Mutational analysis of a nanobody modelled against a green algal kinase

The starting design was a nanobody (VHH) that lay with its second complementarity-determining region (CDR2) along the edge of a beta sheet in its target, a sequence from a non-specific serine/threonine protein kinase of core chlorophytes. All structures and outcomes here were computed by structure prediction, and none was measured in an assay. Residues are numbered sequentially along each chain, without an antibody numbering scheme.

Target sequence: MVKQRMGSVDVAGEVACLRERVVGLRLANLYDLNSKTYVLKLAKSGSEGEKVFLLLESGSRLHTVQVIRDKPDAPSNFCLKLRKHLRTRRLEGVRQLGVDRVVDFTFGAGDTAYHLILEMYAQM

Starting design: DVQLVESGGGLVQPGGSLRLSCAASESSFNNGAQAWYRQGPGEQRELVAVIGSYKLIIYADSVKGRFTISRDNAKNMVYLLMSNLRPEDTAVYYCNREGKKPWGQGTQVTVSS

Modelled complex:
């Protein structure tokens, strides 16, 4: 079966589930698997060994995974830039922007917070 | 090797809009992320937004909901549409792939009544 893109209702459901599981965790690291697929490694502060891997596929899907497979030996320059600004920040929120297939991940609080925006619609 | 030229700045009133442009020479445009930075008077240069090749975007909280980064691959252009501008958005705006030297001259945005 060819994987289907998530619709707006699918996004709403996934965001609701993720919010309870991942809000409050810190971004331990970020990996690019390819130019449109990224994995966030999220971990609790002060909690050894407990990690959540969140797969973001631009234009397609968003869900947890159990392992990172086929990780490149070196991250892309884009991945390094994302790490520079997002790593160690607490994930403060996950929300769908209206009814669009767009998810906002808020890292950090106050003036230094950043919003990572995942667009899941086909338009490039 | 890749030349980035910023343009589109100016003087606007609070609440106004501007569209900044970043023209890249023809090299590996589709292979690289593009970013906008800004530096206000006496401040360090800070990240405003990053756009990747494939629909993953970062915005600083201070501009989220007001600024939109976009790219036009056919024209090798990156844009920053700035709306609902505030005096604290006053800065020289730079586009840059790596967040490192060399920097362009930037484009001045001044938000003042």
């Amino acid at each position: 079966m060819v994987k289907q893109r998530m619709g707006s209702v699918d996004v709403a459901g996934e965001v609701a589930c993720l919010r309870e599981r991942v809000v409050g965790l810190r971004l331990a690291n970020l990996y690019d698997l390819n130019s449109k697929t990224y994995v966030l490694k999220l971990a609790k502060s002060g909690s050894e060994g407990e990690k959540v891997f969140l797969l973001l596929e631009s234009g397609s899907r968003l869900h947890t995974v159990q392992v990172i497979r086929d990780k490149p030996d070196a991250p892309s320059n884009f991945c390094l830039k994302l790490r520079k600004h997002l790593r160690t920040r607490r994930l403060e929120g996950v929300r769908q922007l209206g009814v669009d297939r767009v998810v906002d991940f808020t890292f950090g609080a106050g003036d230094t917070a950043y919003h990572l925006i995942l667009e899941m619609y086909a338009q490039m | 090797d890749v030349q980035l030229v910023e343009s589109g700045g100016g003087l606007v009133q609070p609440g106004g809009s501007l569209r900044l442009s970043c023209a890249a020479s023809e090299s590996s445009f589709n292979n690289g992320a593009q970013a906008w930075y800004r530096q206000g008077p006496g401040e360090q240069r800070e990240l405003v937004a990053v756009i990747g090749s494939y629909k993953l975007i970062i915005y600083a909280d201070s501009v989220k909901g007001r600024f939109t980064i976009s790219r036009d691959n056919a024209k090798n252009m990156v844009y920053l549409l700035m709306s609902n501008l505030r005096p604290e958005d006053t800065a020289v705006y730079y586009c840059n792939r790596e967040g490192k030297k060399p920097w362009g001259q930037g484009t001045q945005v001044t938000v003042s009544s």

Binder Lys55, Ile57, Tyr59 and Asp61 formed backbone hydrogen bonds with target Glu119, Ile117, His115 and Ala113, respectively, extending the sheet. Between these rungs, binder Leu56 rested against target Tyr38, Phe78, Leu116 and Leu118, and binder Ile58 against target Leu82, Leu86 and Tyr114. Binder Ala33, Tyr37, Leu47, Val50, Arg97 and Glu98 met the target helix spanning Asn77 to Leu86, while binder Lys64 formed a salt bridge with target Asp104. Each variant was built on and compared with the best design so far, termed the working design. All mutations were in the binder.

The first variant changed valine 50 to tryptophan, lysine 55 to isoleucine, isoleucine 57 to serine and glycine 99 to tryptophan, and the modelled interaction became weaker. Trp50 added contacts with target Leu82 and His85, Trp99 lay against target Lys81, and Ser57 kept its backbone bond. However, Ile55 lost the lysine's contacts with target Tyr121, Ala122 and Gln123, including hydrogen bonds, and binder Tyr54 lost its bond to target Ser58. These losses may have outweighed the added packing.

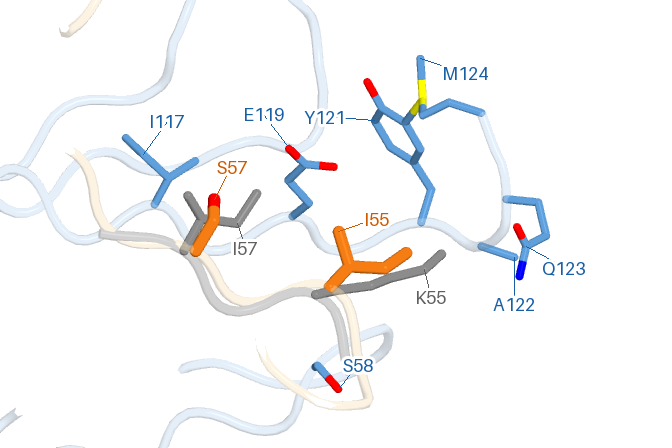
Lysine 55 to isoleucine and isoleucine 57 to serine near target Ile117, Glu119 and Tyr121, with old side chains gray, new ones orange and target residues blue. Throughout, dashed lines are the polar contacts of just the one model drawn; a bond that most other predictions lack is treated as absent in the text.

Changing valine 50 to isoleucine, glycine 52 to leucine, isoleucine 58 to threonine and glutamate 98 to glycine was predicted to be severely damaging. No reliable binding pose emerged. Threonine would put a smaller, polar side chain against target Leu82 and Leu86, and leucine at 52 might crowd target Phe78, but the four effects could not be separated.

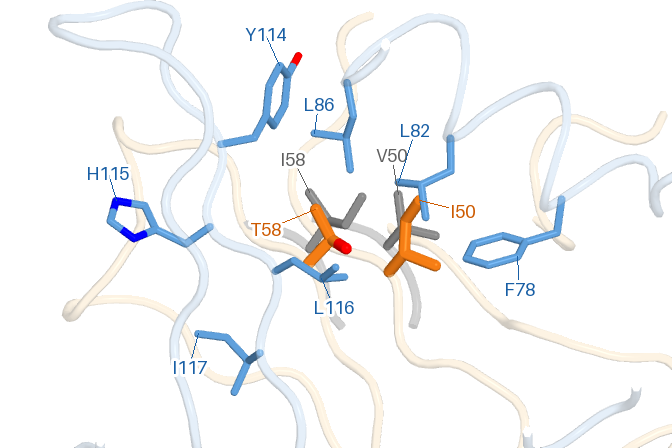
Isoleucine 58 to threonine and valine 50 to isoleucine, with target Phe78, Leu82, Leu86 and Tyr114.

Leucine 56 to tyrosine, paired with arginine 97 to glutamine, was predicted to be strongly deleterious, and the binder could not be placed with confidence. Leu56 had occupied a hydrophobic pocket that may not accommodate a larger ring bearing a hydroxyl. Arg97 had bonded to target Lys81 through the backbone, which made its substitution harder to interpret.

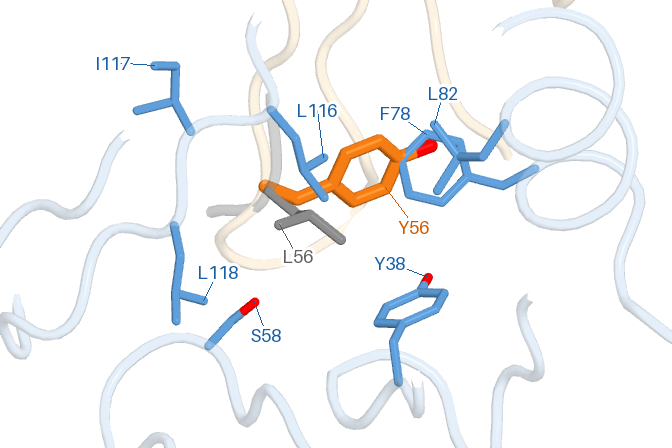
Leucine 56 to tyrosine, overlaid on the earlier pose, with target Tyr38, Phe78, Leu116 and Leu118.

With lysine 55 to phenylalanine and leucine 56 to histidine, the modelled interaction became much weaker. The pose was again uncertain. Phenylalanine cannot donate the side-chain hydrogen bonds that lysine made to the target backbone, and the polar histidine ring was probably a poor partner for target Leu116 and Leu118.

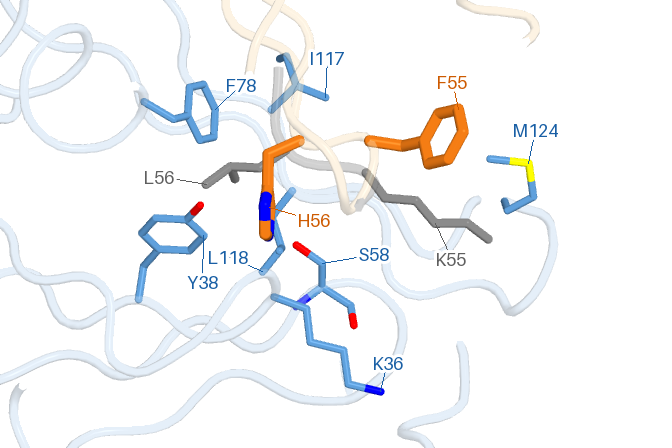
Lysine 55 to phenylalanine and leucine 56 to histidine, overlaid on the earlier pose, with target Tyr38, Phe78 and Leu118.

The next variant carried tyrosine 54 to serine and isoleucine 57 to leucine, a combination predicted to be neutral. Ser54 gave up the tyrosine's packing with target Lys36 and Ser58 and its hydrogen bond to the latter. Leu57 retained the backbone bond to target Ile117 and added packing there. Either both changes mattered little or they offset each other, and the starting design remained the working design.

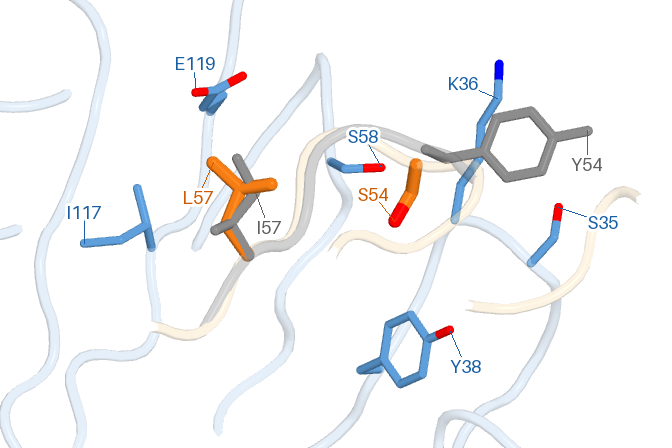
Tyrosine 54 to serine and isoleucine 57 to leucine, with target Lys36, Ser58 and Ile117.

Glycine 32 to tyrosine together with serine 53 to threonine was predicted to be advantageous. Neither original residue had touched the target consistently, and the replacements only grazed it, Tyr32 at target Asn77 and Thr53 at target Ser35. Such slight contacts did not readily explain the gain, although replacing glycine may have steadied CDR1. Both mutations entered the working design.

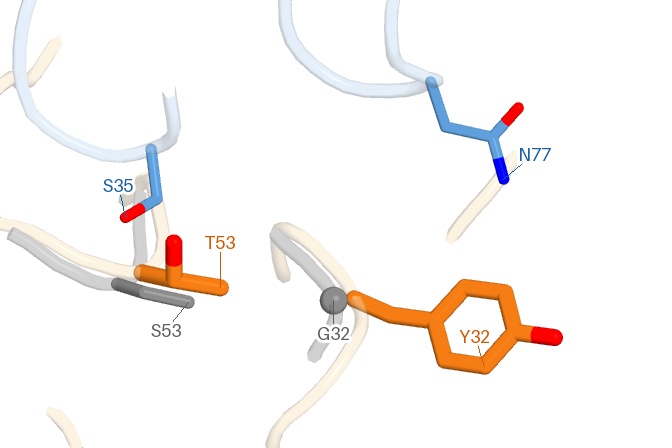
Serine 53 to threonine and glycine 32 to tyrosine, with target Ser35 and Asn77.

A variant with glycine 52 to aspartate and leucine 56 to isoleucine was predicted to be highly damaging. Asp52 formed a hydrogen bond with target Tyr38 and lay against target Phe78, while Ile56 lost Phe78 and touched target Ser58 instead. Binder Ile58 shifted from target Leu86 toward Leu116, and binder Leu47 lost contact with target Tyr114. A carboxylate beside an aromatic ring, or a beta-branched residue that filled the pocket differently, could have cost more than the new bond returned.

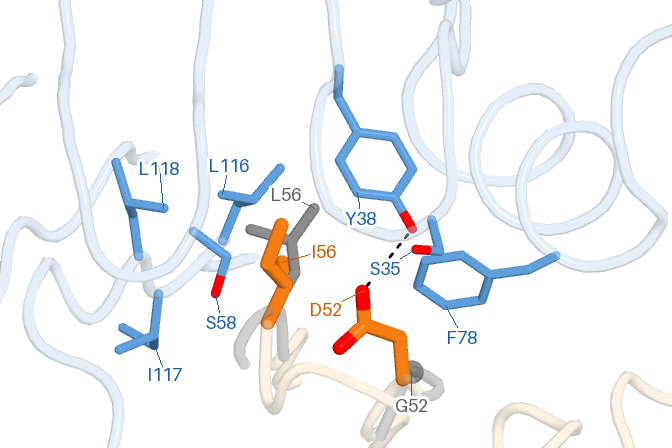
Leucine 56 to isoleucine and glycine 52 to aspartate, with target Tyr38, Ser58 and Phe78.

Lysine 55 to valine and isoleucine 58 to glutamine made the modelled interaction far weaker, leaving no dependable pose. Valine was probably too short to reach target Tyr121, Ala122 and Gln123 as the lysine had. Glutamine would bring a polar amide into the hydrophobic patch at target Leu82 and Leu86.

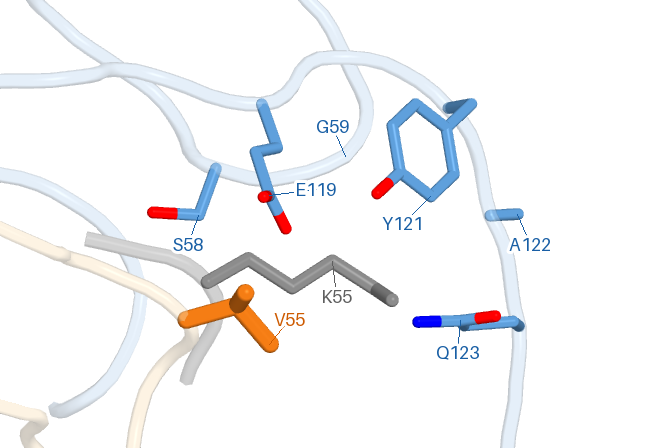
Lysine 55 to valine, overlaid on the earlier pose, with target Glu119, Tyr121, Ala122 and Gln123.

The combination of glutamine 34 to tyrosine, glycine 52 to serine, glutamate 98 to glycine and glycine 99 to serine was predicted to be beneficial. Ser52 settled against target Phe78, which the glycine had only brushed, whereas positions 34, 98 and 99 made little or no contact. Elsewhere, binder Tyr32 packed against target Asn77, binder Ala33 gained a backbone hydrogen bond to it, and binder Ala35 met target Lys81. CDR1 thus appeared to sit closer to the helix, although no single mutation could be credited. All four were carried forward.

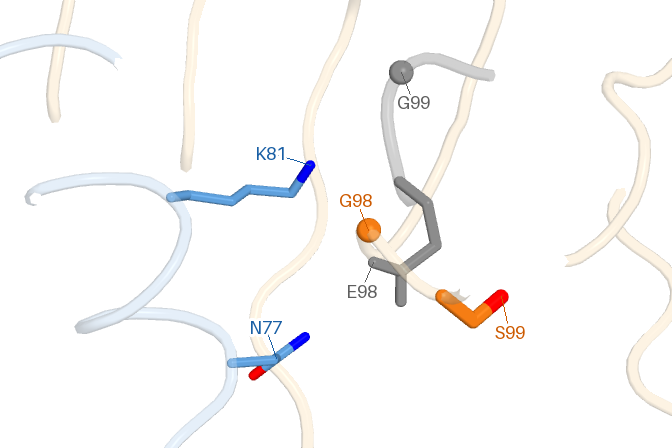
Glutamate 98 to glycine and glycine 99 to serine, with target Asn77 and Lys81.

Mutating threonine 53 to aspartate and leucine 56 to arginine was predicted to be very deleterious. The model found no convincing arrangement of the complex. Thr53 had been peripheral, so the likelier cause was the long, charged arginine, which would be costly to bury among target Phe78, Leu116 and Leu118.

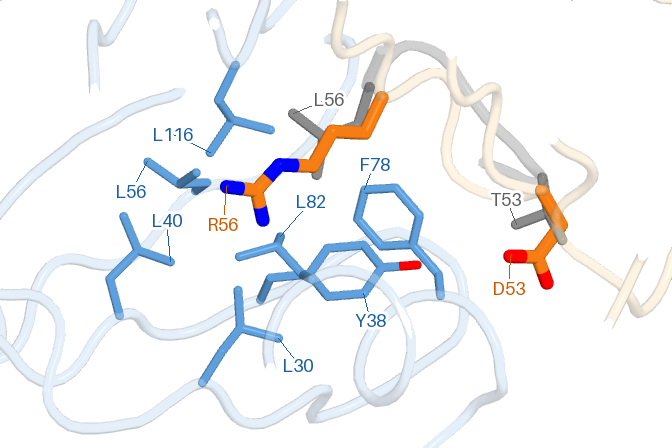
Leucine 56 to arginine and threonine 53 to aspartate, overlaid on the earlier pose, with target Tyr38, Phe78 and Leu116.

Another variant introduced alanine 33 to tyrosine, tyrosine 54 to arginine, isoleucine 57 to proline and arginine 97 to lysine, and was predicted to be severely damaging. Its pose could not be established. Proline lacks an amide hydrogen and would be expected to disturb the backbone pairing with target Ile117. Tyrosine might also be too large for the space Ala33 occupied beside target Asn77 and Phe78.

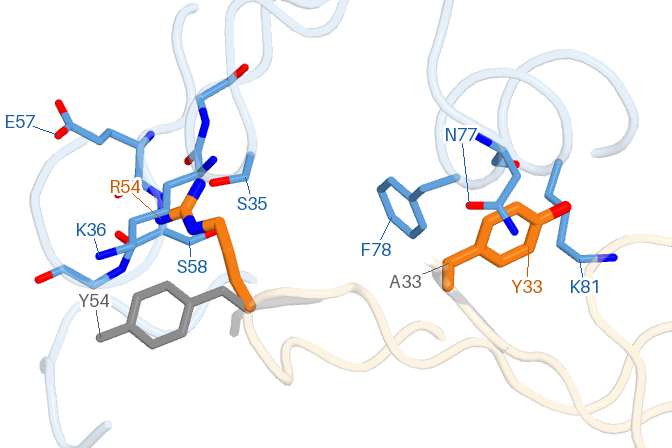
Tyrosine 54 to arginine and alanine 33 to tyrosine, overlaid on the earlier pose, with target Lys36, Ser58, Asn77 and Phe78.

With isoleucine 51 to proline and isoleucine 58 to leucine, the modelled interaction became stronger. Ile58 had been touching target Leu82, Tyr114 and Leu116, and Leu58 kept these while also reaching target Leu86. Pro51, at a position previously without stable contact, lightly touched target Phe78. Binder Ala33 gained packing with target Asn77 and binder Arg97 a backbone bond to target Lys81, although binder Tyr37 lost hydrogen bonds to target Lys81 and His85. Fuller coverage of the hydrophobic patch was a plausible cause, but proline may also have helped shape CDR2. This variant became the working design.

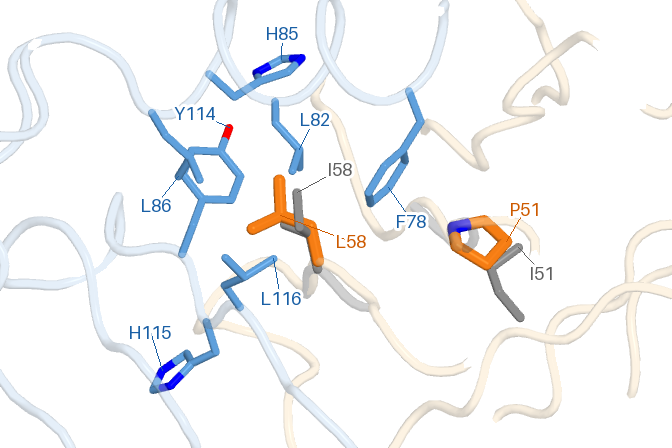
Isoleucine 58 to leucine and isoleucine 51 to proline, with target Phe78, Leu82, Leu86, Tyr114 and Leu116.

Threonine 53 to valine and leucine 58 to phenylalanine were together predicted to be strongly deleterious. Phe58 gained target His85 but lost target Leu116, suggesting that the ring sat toward the helix and fitted less well against the sheet. Val53 lost the faint contact with target Ser35, and binder Lys55 no longer touched target Ala122.

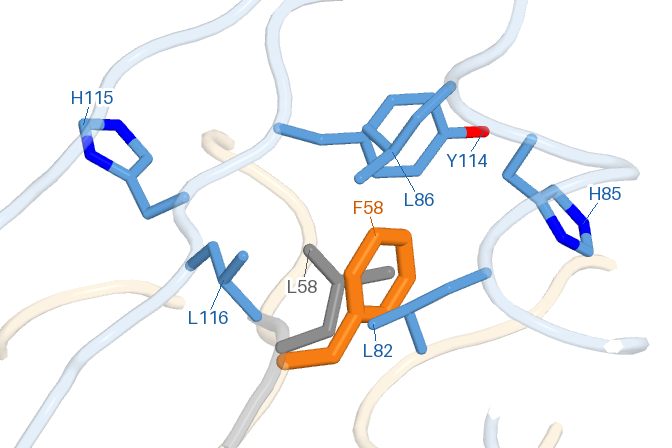
Leucine 58 to phenylalanine, with target Leu82, His85, Leu86 and Leu116.

The modelled interaction was far weaker after tyrosine 32 to lysine, valine 50 to glutamate, leucine 56 to isoleucine and arginine 97 to threonine. Lys32 and Thr97 lost their predecessors' contacts with target Asn77 and Lys81, respectively, and binder Ala33 came away from target Asn77 and Phe78. Glu50 kept the valine's neighbors but placed a charge beside Phe78. Ile56 retained all the pocket contacts this time and added target Ser58, so the withdrawal of CDR1 from the helix may have been the larger problem.

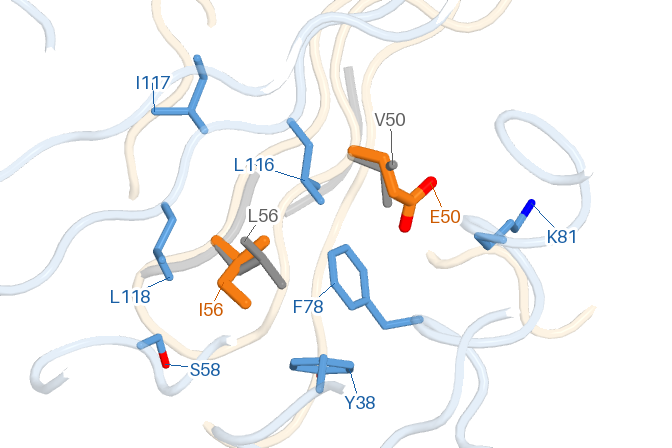
Leucine 56 to isoleucine and valine 50 to glutamate, with target Ser58, Phe78, Lys81 and Leu116.

A variant combining tyrosine 32 to lysine, serine 52 to tryptophan, leucine 58 to phenylalanine and arginine 97 to lysine was predicted to be highly damaging. No trustworthy pose was obtained. Lys32 and Phe58 had each appeared in an unfavorable variant already, and tryptophan probably needed more room beside target Phe78 than the serine had occupied.

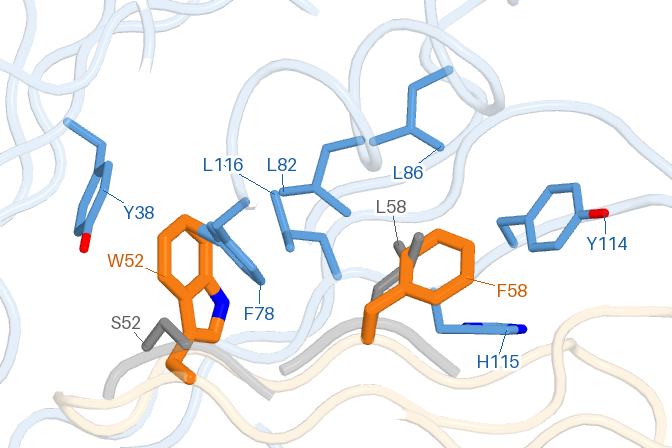
Leucine 58 to phenylalanine and serine 52 to tryptophan, with target Phe78, Leu82, Leu86 and Tyr114.

Alanine 33 to proline, tyrosine 54 to serine, leucine 58 to threonine and tyrosine 59 to phenylalanine greatly weakened the modelled interaction, and the binder's position was unresolved. Proline could have disrupted the backbone bond from position 33 to target Asn77, and threonine would cover less of the patch around target Leu82. Ser54 had been part of a neutral variant, while Phe59 should still permit backbone pairing with target His115, making these two less likely causes.

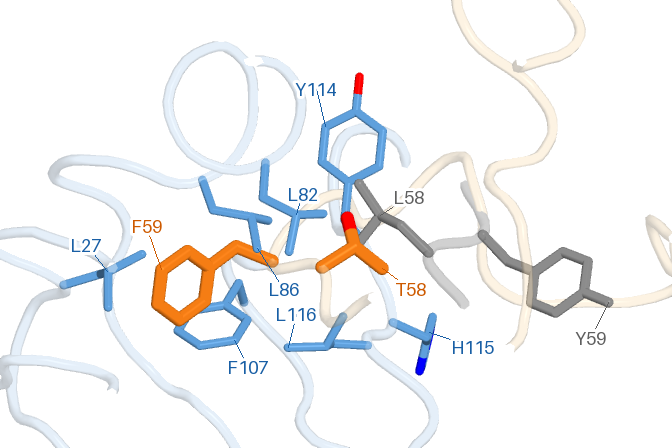
Tyrosine 59 to phenylalanine and leucine 58 to threonine, overlaid on the earlier pose, with target Leu82, Tyr114 and His115.

Valine 50 to leucine with tyrosine 54 to phenylalanine was predicted to be tolerated, with essentially no change. Leu50 kept target Phe78 and Lys81 and added target Leu82, while binder Lys55 lost target Ala122. Phe54 reproduced the tyrosine's packing with target Lys36 and Ser58 and its backbone bond, suggesting that the hydroxyl was dispensable. The working design was left unchanged.

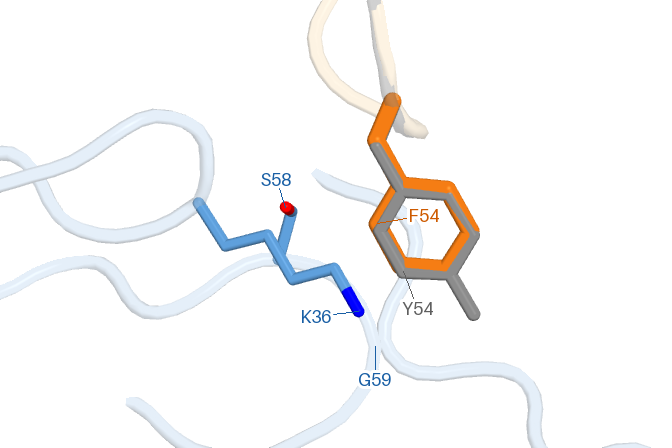
Tyrosine 54 to phenylalanine, with target Lys36, Ser58 and Gly59.

Replacing two residues, leucine 58 to tyrosine and serine 99 to tyrosine, was predicted to be very deleterious. The complex had no well-defined pose. Ser99 had only skimmed target Lys84, whereas Leu58 had fitted among target Leu82, Leu86, Tyr114 and Leu116. As with phenylalanine, an aromatic ring may have been too bulky there.

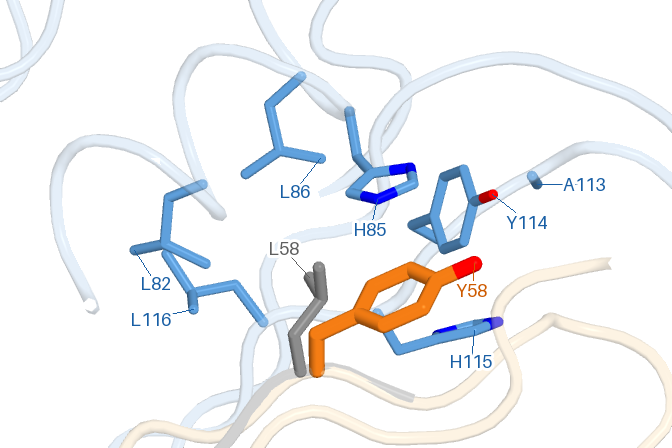
Leucine 58 to tyrosine, overlaid on the earlier pose, with target Leu82, Leu86, Tyr114 and Leu116.

Alanine 33 to threonine, serine 52 to tyrosine, lysine 55 to leucine and leucine 56 to aspartate made the modelled interaction much weaker. No credible pose was found. Leucine could not keep the salt bridge that Lys55 now formed with target Glu119, or its hydrogen bond to the backbone of target Tyr121. Aspartate would bury a charge in the hydrophobic pocket, and the larger residues at 33 and 52 may have crowded target Phe78.

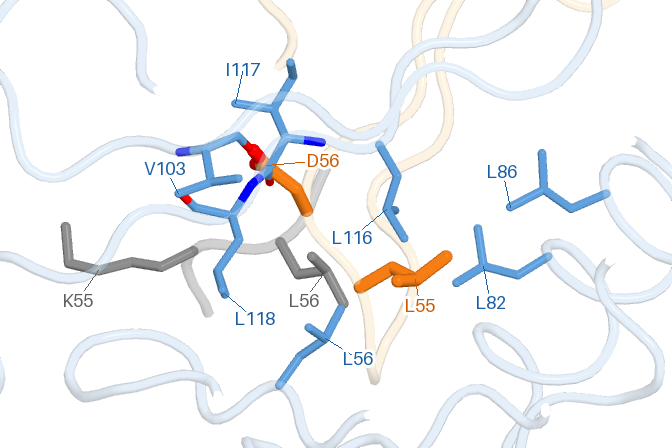
Lysine 55 to leucine and leucine 56 to aspartate, overlaid on the earlier pose, with target Leu82, Leu116 and Leu118.

The best design overall was the one completed by Pro51 and Leu58, which also carried Tyr32, Tyr34, Ser52, Thr53, Gly98 and Ser99. Its modelled interaction was far stronger than that of the starting design, and its interface was predicted with confidence.

Final design: DVQLVESGGGLVQPGGSLRLSCAASESSFNNYAYAWYRQGPGEQRELVAVPSTYKLILYADSVKGRFTISRDNAKNMVYLLMSNLRPEDTAVYYCNRGSKKPWGQGTQVTVSS

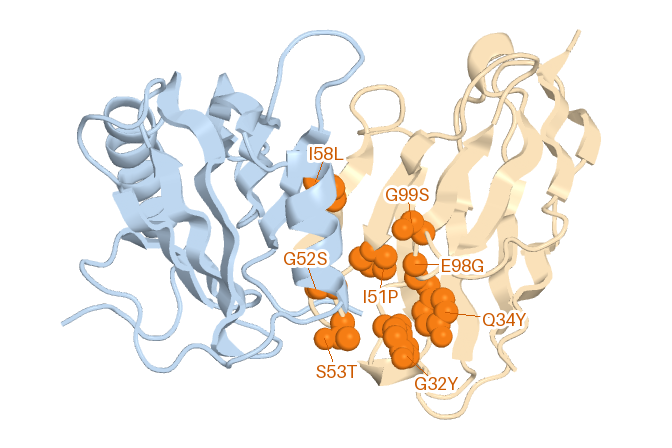
The final complex, with the target pale blue, the binder pale orange and side chains that differ from the start as orange spheres.

Because mutations always came in groups, the preferences at single positions remained inferences. The predictions favored a binder that paired its backbone at 55, 57, 59 and 61 with the target from Glu119 to Ala113 and placed leucines at 56 and 58 into the hydrophobic surface between sheet and helix. Every replacement of Leu56, even isoleucine, occurred in a much poorer variant, as did every polar or aromatic residue at 58. Lysine was favored over hydrophobic residues at 55, where it could reach target Glu119 and the backbone of Tyr121. Binder Asp61 and Lys64, never varied, held the other end at target His115 and Asp104.

Along the target helix, the predictions favored small residues at binder 33 and 52, valine or leucine at 50, and tyrosine at 32 against target Asn77. They also favored keeping Arg97, although its contact was through the backbone. Position 54 appeared more permissive, accepting phenylalanine or, alongside Leu57, serine. The features to avoid were charge or aromatic bulk at 56 and 58, large side chains at 33 and 52 beside target Phe78, and proline at 33 or 57, where the backbone bonded to the target.